Nanobody edits on the helix and strand face of a Leeia oxidoreductase

The surface that this binder covers is mixed. Strand residues and the loops beside them offer a greasy patch with exposed backbone, and the helices around it carry acidic, basic and greasy side chains. The target is an SDR family NAD(P)-dependent oxidoreductase from Leeia, and the binder is a nanobody. Numbering runs sequentially along each chain.

Target sequence: MKDYQAPANLLEGRVILITGASGGIGGALAKTCAKLGATVVLHGKRVKALERLYDEIEAAGGPTPAILPLDLATASEQEYNYAVSVLERQLKRLDGIVHCAAHCGDLSPMSNETIDVWQTMMRVNVIAPFALTKACLPLLMNSPDASVIVTSESHASQPSAYWGAFAASRAALEHAALGWADEWSRHEHLRVNVLVPGPVQSPARRRTHPAESQIGMATIDSLLPAYLYLLGAEGKGVRGQKIHLAQAGLAS
Starting nanobody: QVQLQESGGGLVQAGGSLRLSCATSTHISSLSFLAWFRQAPGKEREFVAVLSTIGDDTDYANSVKNRFTISRDNAKNTVYLQMNSLKPEDTAVYYCAADRRRYIDPPPEDAKNWGQGTQVTVSS

Computed backbone of the complex, before any changes:
Amino acid sequence: MKDYQAPANLLEGRVILITGASGGIGGALAKTCAKLGATVVLHGKRVKALERLYDEIEAAGGPTPAILPLDLATASEQEYNYAVSVLERQLKRLDGIVHCAAHCGDLSPMSNETIDVWQTMMRVNVIAPFALTKACLPLLMNSPDASVIVTSESHASQPSAYWGAFAASRAALEHAALGWADEWSRHEHLRVNVLVPGPVQSPARRRTHPAESQIGMATIDSLLPAYLYLLGAEGKGVRGQKIHLAQAGLAS
Amino acid sequence: QVQLQESGGGLVQAGGSLRLSCATSTHISSLSFLAWFRQAPGKEREFVAVLSTIGDDTDYANSVKNRFTISRDNAKNTVYLQMNSLKPEDTAVYYCAADRRRYIDPPPEDAKNWGQGTQVTVSS
């Protein structure tokens, strides 16, 4: 799937919600999905960044996107339900969710992490993807081909010093996603997969690895074929899988 | 920049009706939404109603639901707020707001274009 070449109309007529769309992976994916015919819902908390991305998509000739300004650290269940009700009324359908939003924080020994940091990590990285996906479920169930993709991180399965609450939150989200895949196994039109991209050039990685050179590391754009494969019709046979892109030969 | 001009405010007795108008300097179809907000003296500005121009979806604040109706006339580039069964609590300056970008859950402060407002006074 890393070498997948998407046809130009892969996502024509589809509505795809991308969380953390102002981020590196989320932003690149939003632009590419729109180029391939999707109406993208651009989720994030930084409204001005989402507006710039919106304008880029329109200037490139993609379908008119929508902006969902929602702070995952503070959103209530009522706010998720309201946002989805507006999405349903305006866009009428939802054919995929790509969870790219994450709160990483600073690396530190777990003995220095506060309960507030742990609560925030669990709130943003676990509860919010669960709550948003749950609110969207009626729309996803009605789609003829729905795909939910959880973006994870390698430390979810390889615990390392200093990754504490973040790594724990990634592991919890992966477990929930695979549980959904099992529960929905009889619903042939809805699939859930976990994608582990490995080390990639990004602003987030500059914060966690400030001394590291990113020259020669996998680019964000090199990840997009896997996402597109999982979103589109050719990926219908892939469900309930955890996919490690570094193991699939994505170079650093 | 979109220019918005409200009109139709005035003094009305409780139980009465008014229709507010918001004229736009551009085709309504070039905007993703138009919304009405209101601000009573000493209070924060609050959401009243929104019309999405894509799909003709409408939504209302609970305090005005079933009493107020938002509608549009594309030929006149005008959005209306029909206000029925008016209460003294509806007394406020009413503002029209709009943006060309589509928002699923737009915060009030993120609309780019605001009118100057029109006063509605409901006497008991």

In the starting model, the nanobody's third loop (CDR3) does most of the work. Binder Arg102 and Ile104 pair backbone to backbone with target Ile67. Arg102 also reaches the backbone of target Thr64 and Pro65 with its side chain, while Arg101 forms a salt bridge with target Asp55. From the second loop (CDR2), binder Asp57 and Asp59 both form salt bridges with target Arg89.

Nothing here is measured in a lab: the structures are computed, and each effect is called from how favorably a structure prediction model rates the interface. Each candidate is compared with the incumbent, the best design so far.

1. Assess whether leucine in place of Asp105, together with serine in place of Lys112, damages predicted binding to the target. It doesn't; binding is predicted to improve, and this candidate becomes the incumbent. Both residues are in CDR3. Asp105 touches only target Tyr82, whereas Leu105 reaches Leu68, Pro69, Tyr82 and Ala83. Lys112 sits near target Lys48, a like charge, and Ser112 instead hydrogen-bonds to Glu51. A greasy side chain probably suits the first spot better, but the two edits are not separated.

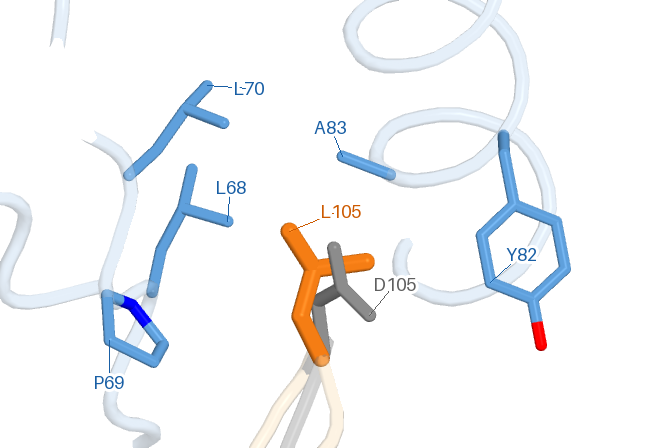
Leucine in place of Asp105, with the old side chain gray, the new one orange, and target residues including Leu68, Tyr82 and Ala83 blue. Dashes in these pictures mark polar contacts in a single prediction; some don't hold up in repeat predictions, and the text doesn't count them.

2. I'd be much obliged if you could tell me whether phenylalanine in place of Arg102, with leucine in place of Pro106, improves the predicted affinity of this binder. No, affinity is predicted to drop, and the incumbent stays. Phe102 keeps its backbone bonds to target Tyr54 and Ile67 and still covers Ala66, Gln90 and Leu91. It loses the arginine side chain's hydrogen bonds to the backbone of Thr64 and Pro65, which a greasy ring cannot replace. That may be the cost, though the edits came together. Residue 106 has only slight contact with Pro69 either way.

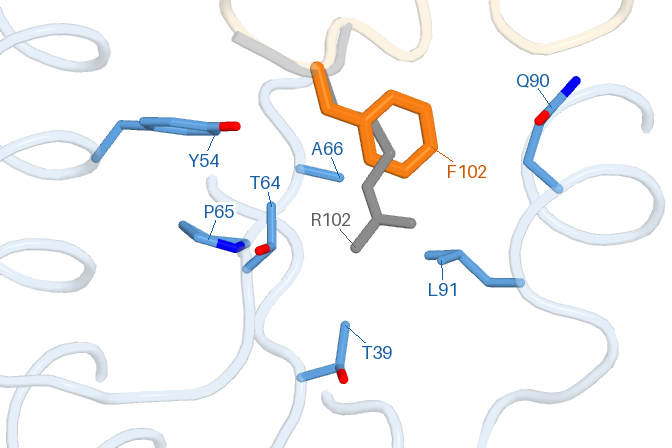
Phenylalanine in place of Arg102, near target Tyr54, Thr64, Pro65 and Ala66.

3. Quick q: does serine in place of Pro108 make the binder bind the target better? Yes, predicted binding goes up, and the candidate becomes the incumbent. Pro108, in CDR3, rests against target Val47 and Pro69; Ser108 has no steady contact with the target. Nearby, binder Pro107 now meets Val47, and Arg101 adds a salt bridge with Glu51. The contacts don't settle why losing the proline's own contacts should help.

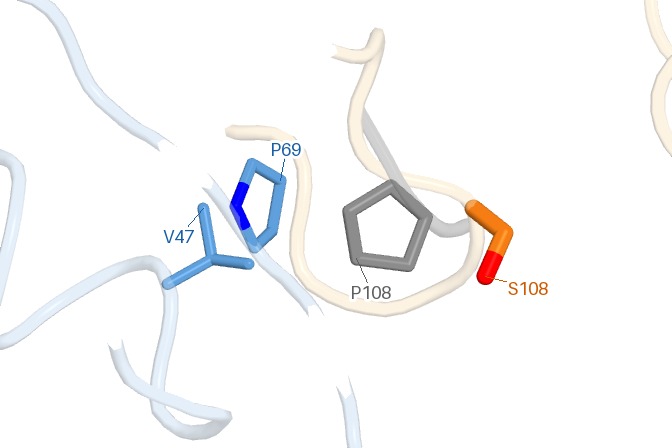
Serine in place of Pro108, near target Val47 and Pro69.

4. Assess whether tyrosine in place of Asp110 damages predicted binding to the target. It does; binding is predicted to suffer, and the incumbent stays. Asp110, late in CDR3, makes only marginal contact with target Val47 and Lys48. Tyr110 lies against Val47 and Pro69, so the edited position itself gains contact. Elsewhere, three polar links disappear: Arg101 to Glu51, the backbone of Tyr103 to Gln90, and Ser112 to Glu51. The bulkier ring perhaps disturbs its neighbors.

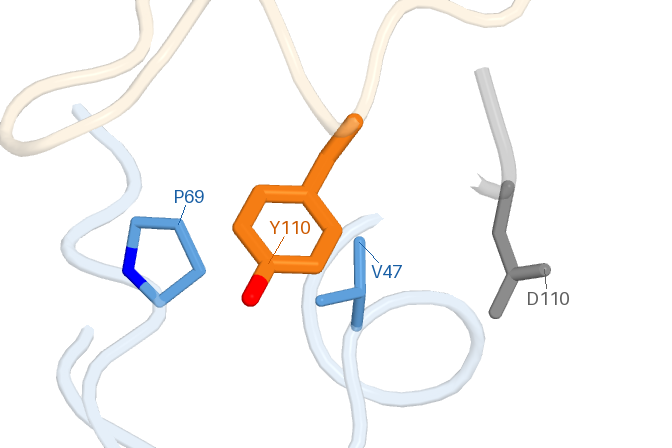
Tyrosine in place of Asp110, near target Val47 and Pro69, with the old binder laid onto the new pose.

5. I'd be much obliged if you could tell me whether lysine in place of Arg102, with methionine in place of Pro107, improves the predicted affinity. No, affinity is predicted to drop, and the incumbent stays. Lys102 keeps the positive charge and the backbone bonds to target Tyr54 and Ile67, but not the side-chain hydrogen bonds to the backbone of Thr64 and Pro65. Met107 loses the proline's contact with Val47. Either change could matter; for residue 102, positive charge alone does not appear to replace what arginine does.

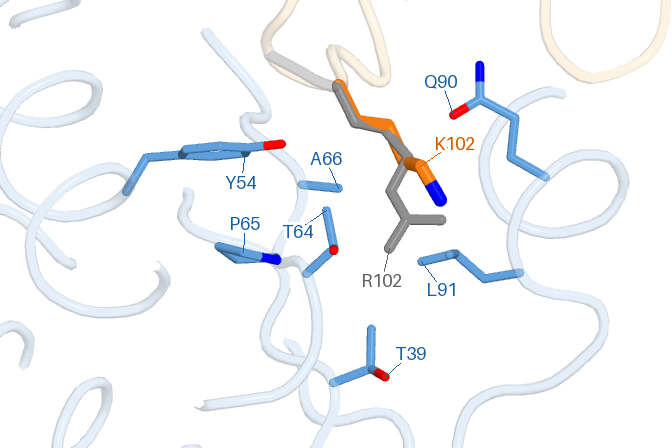
Lysine in place of Arg102, near target Tyr54, Thr64, Pro65 and Gln90.

6. Quick q: does phenylalanine in place of Tyr103 make the binder bind the target better? Yes, predicted binding goes up, and the candidate becomes the incumbent. In mid-CDR3, Tyr103 hydrogen-bonds to target Glu51, touches Ile67 and Pro69, and makes a backbone bond to Gln90. Phe103 gives up both bonds, keeps Ile67 and Pro69, and adds Val47. Arg101 also loses its salt bridge with Glu51. The likely gain is a fully greasy ring among greasy neighbors.

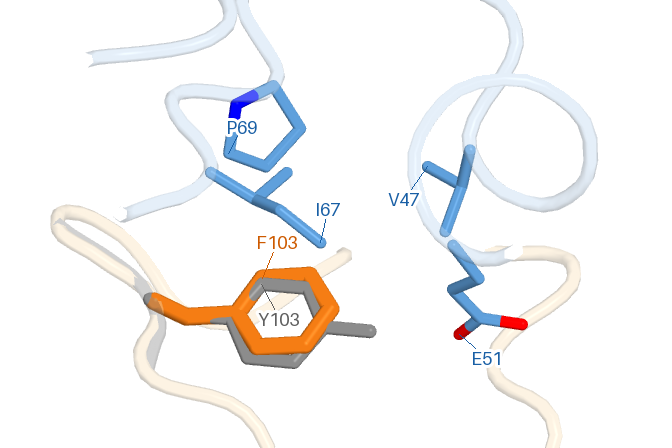
Phenylalanine in place of Tyr103, near target Val47, Glu51, Ile67 and Pro69.

7. Assess whether aspartate in place of Phe103 damages predicted binding to the target. It does; binding is predicted to suffer badly, and the incumbent stays. Phe103 sits against target Val47, Ile67 and Pro69. With Asp103 the model no longer settles on a reliable placement, so there are no new contacts to interpret. A small charged group is probably a poor match for those greasy neighbors.

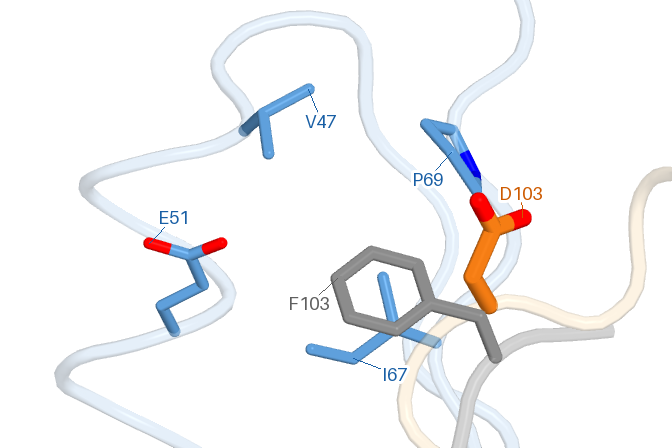
Aspartate in place of Phe103, near target Val47, Glu51, Ile67 and Pro69.

8. I'd be much obliged if you could tell me whether serine in place of Arg102, with tyrosine in place of Ile104, improves the predicted affinity. No, affinity is predicted to drop sharply, and the incumbent stays. The pair alters two central CDR3 residues. Arg102 holds the backbone of target Thr64 and Pro65, while Ile104 nestles among Ala66, Leu68, Ala83, Val86 and Leu87. The candidate has no trustworthy pose. Serine is too short to copy arginine's reach, and tyrosine is bulkier than isoleucine, but the result cannot say which edit matters more.

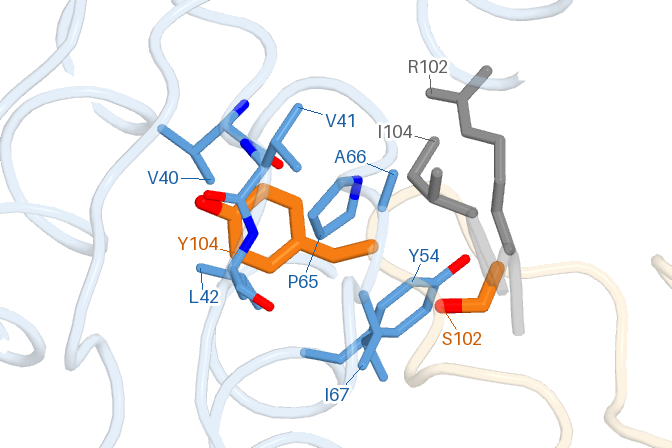
Serine in place of Arg102 and tyrosine in place of Ile104, near target Tyr54, Pro65, Ala66 and Ile67, with the variant laid onto the earlier design's pose.

9. Quick q: does tyrosine in place of Arg101 make the binder bind the target better? No, it is predicted to bind far worse, and the incumbent stays. Arg101, in CDR3, contacts target Glu51 and Tyr54 and forms a salt bridge with Asp55. Tyr101 still touches all three, adds Ile67, and hydrogen-bonds to Asp55. What it lacks is the positive charge, the likeliest reason for the loss beside two acidic residues.

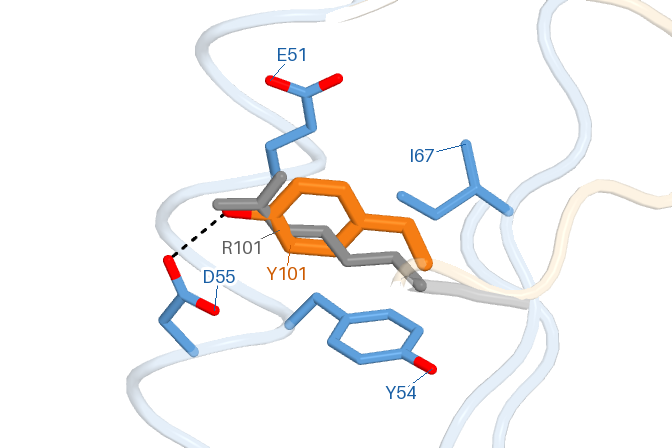
Tyrosine in place of Arg101, near target Glu51, Tyr54, Asp55 and Ile67.

10. Assess whether tyrosine in place of Asp110, now alongside Phe103, damages predicted binding to the target. It does; binding is predicted to suffer, and the incumbent stays. Tyr110 again gains contact with target Val47, and Ser112 again loses its hydrogen bond to Glu51. The added ring contact apparently does not make up for what changes around it.

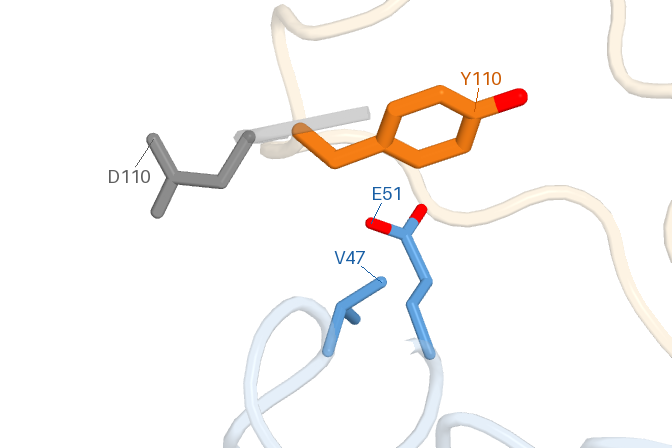
Tyrosine in place of Asp110, near target Val47 and Glu51.

11. I'd be much obliged if you could tell me whether tyrosine in place of Asp59, with serine in place of Arg100, improves the predicted affinity. No, affinity is predicted to hold about steady, and the incumbent stays. In CDR2, Asp59 bonds to target Tyr82 and forms a salt bridge with Arg89; Tyr59 instead lies against Gln78, Glu79 and Tyr82. In CDR3, Arg100 gives up salt bridges with Asp55 and Glu58, and Ser100 has no steady contact. New contacts may offset lost ones, but the pair hides each edit's share.

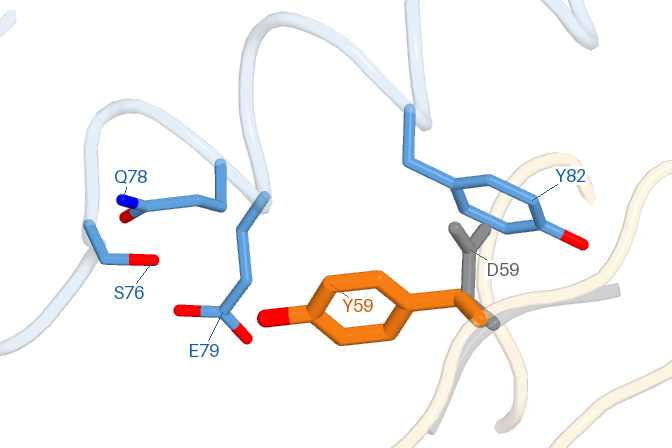
Tyrosine in place of Asp59, near target Gln78, Glu79 and Tyr82, with the old binder laid onto the new pose.

12. Quick q: does lysine in place of Ser112 make the binder bind the target better? No, it is predicted to bind worse, and the incumbent stays. At the end of CDR3, Ser112 hydrogen-bonds to target Glu51. Lys112 has the opposite charge to Glu51 but only grazes it. Losing the hydrogen bond is a plausible cause.

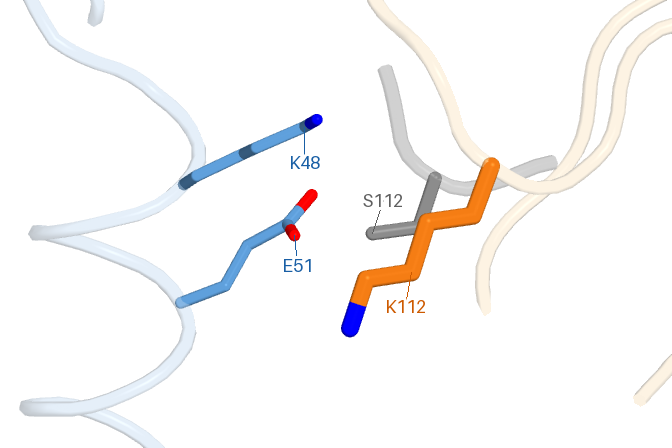
Lysine in place of Ser112, near target Lys48 and Glu51.

13. Assess whether aspartate in place of Arg102 damages predicted binding to the target. It does; binding is predicted to suffer badly, and the incumbent stays. Here the edit stands alone. Arg102 bonds to the backbone of target Thr64 and Pro65 and covers Ala66, but with Asp102 no dependable pose remains. Aspartate is shorter and reverses the charge, so it probably cannot stand in for arginine.

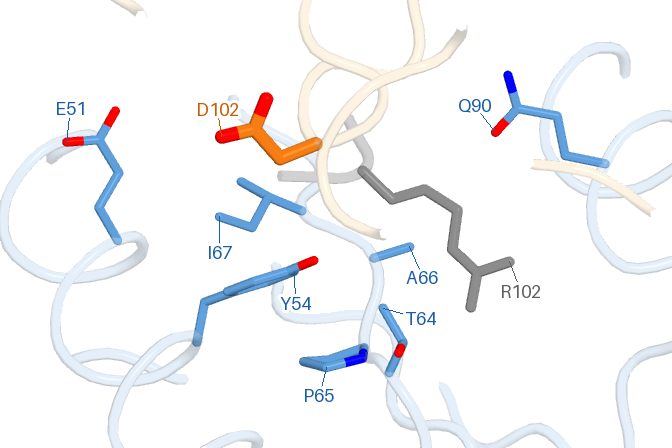
Aspartate in place of Arg102, near target Tyr54, Thr64, Pro65 and Ile67.

14. I'd be much obliged if you could tell me whether methionine in place of Arg102, with lysine in place of Ser112, improves the predicted affinity. No, affinity is predicted to drop, and the incumbent stays. Met102 touches target Ala66 and Leu91 and keeps its backbone bonds, but loses the side-chain bonds to the backbone of Thr64 and Pro65. Lys112 forms a salt bridge with Glu51 this time, yet the pair still falls short. Methionine's lack of polar groups able to replace those bonds may contribute.

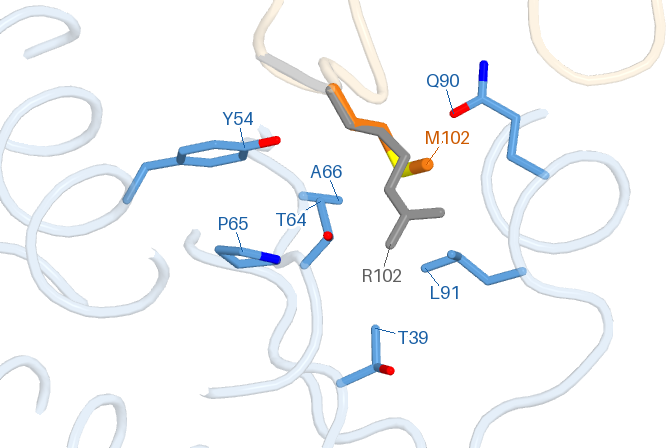
Methionine in place of Arg102, near target Tyr54, Thr64, Pro65 and Leu91.

15. Quick q: does arginine in place of Ser52 make the binder bind the target better? Yes, predicted binding goes up, and the candidate becomes the incumbent. In CDR2, Ser52 has only a faint contact with target Gln90. Arg52 lies against Val86 and Gln90, and binder Asp57 now touches Arg89 as well. Arg52 also sits near Arg89, a like charge, but the longer side chain's added contact probably outweighs that.

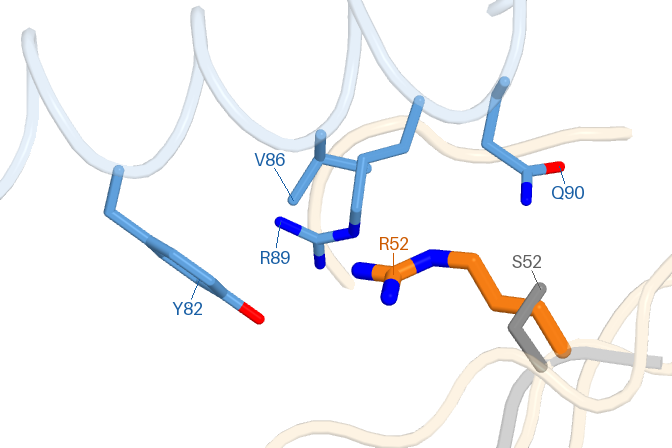
Arginine in place of Ser52, near target Tyr82, Val86, Arg89 and Gln90.

16. Assess whether valine in place of Arg52, with alanine in place of Arg101, damages predicted binding to the target. It does; binding is predicted to suffer badly, and the incumbent stays. Arg52 covers target Val86 and Gln90, and Arg101 forms the salt bridge with Asp55. No reliable pose survives their joint loss. Alanine has no charge to offer Asp55, a likely part of the problem, but valine's share is unknown.

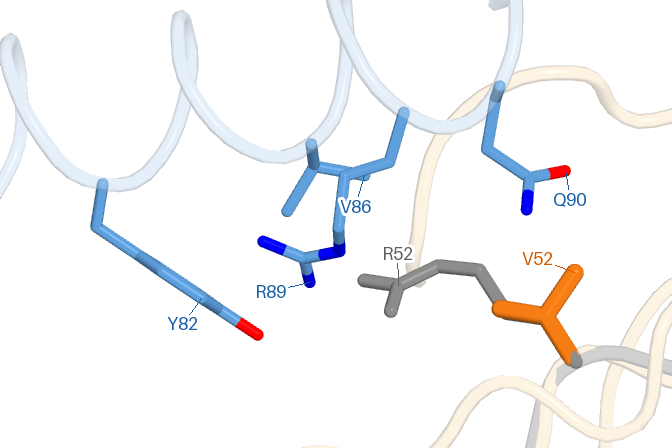
Valine in place of Arg52, near target Val86, Arg89 and Gln90, with the variant laid onto the earlier design's pose.

The overall best is therefore the candidate from the fifteenth question, predicted to be far better than the start. It carries Arg52, Phe103, Leu105, Ser108 and Ser112.

Final nanobody: QVQLQESGGGLVQAGGSLRLSCATSTHISSLSFLAWFRQAPGKEREFVAVLRTIGDDTDYANSVKNRFTISRDNAKNTVYLQMNSLKPEDTAVYYCAADRRRFILPPSEDASNWGQGTQVTVSS

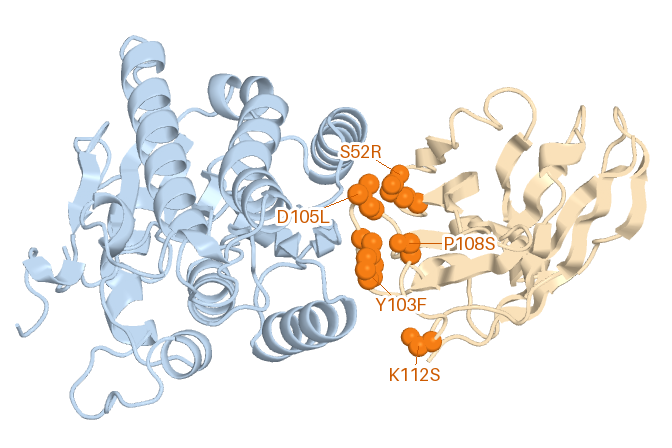
The whole final complex, with the target pale blue, the binder pale orange, and side chains that differ from the start shown as orange spheres.

What does this target want from a binder? The predictions favor arginine at binder position 102, where its side chain holds the backbone of target Thr64 and Pro65. Every replacement tried there lowers the prediction, though only aspartate is tested alone. They also favor arginine at 101, facing Glu51 and Asp55; tyrosine alone costs a great deal despite keeping many contacts.

Between these charged anchors and the strands, greasy side chains fit. Position 103 favors phenylalanine over tyrosine and strongly disfavors aspartate. Isoleucine at 104 fills a greasy pocket, although its only replacement came paired with a change at 102. Leucine at 105 looks suitable, but arrived with Ser112.

At the edges, the predictions favor arginine over serine at 52, and serine over lysine at 112. Tyrosine at 110 is best avoided, having lowered the prediction in two backgrounds. Serine at 108 helps for reasons the contacts leave open, and positions 59 and 100 may tolerate change, though they were only tested together. The broader lesson is that added contact is not enough: charge, size and polarity must also suit the target residues nearby.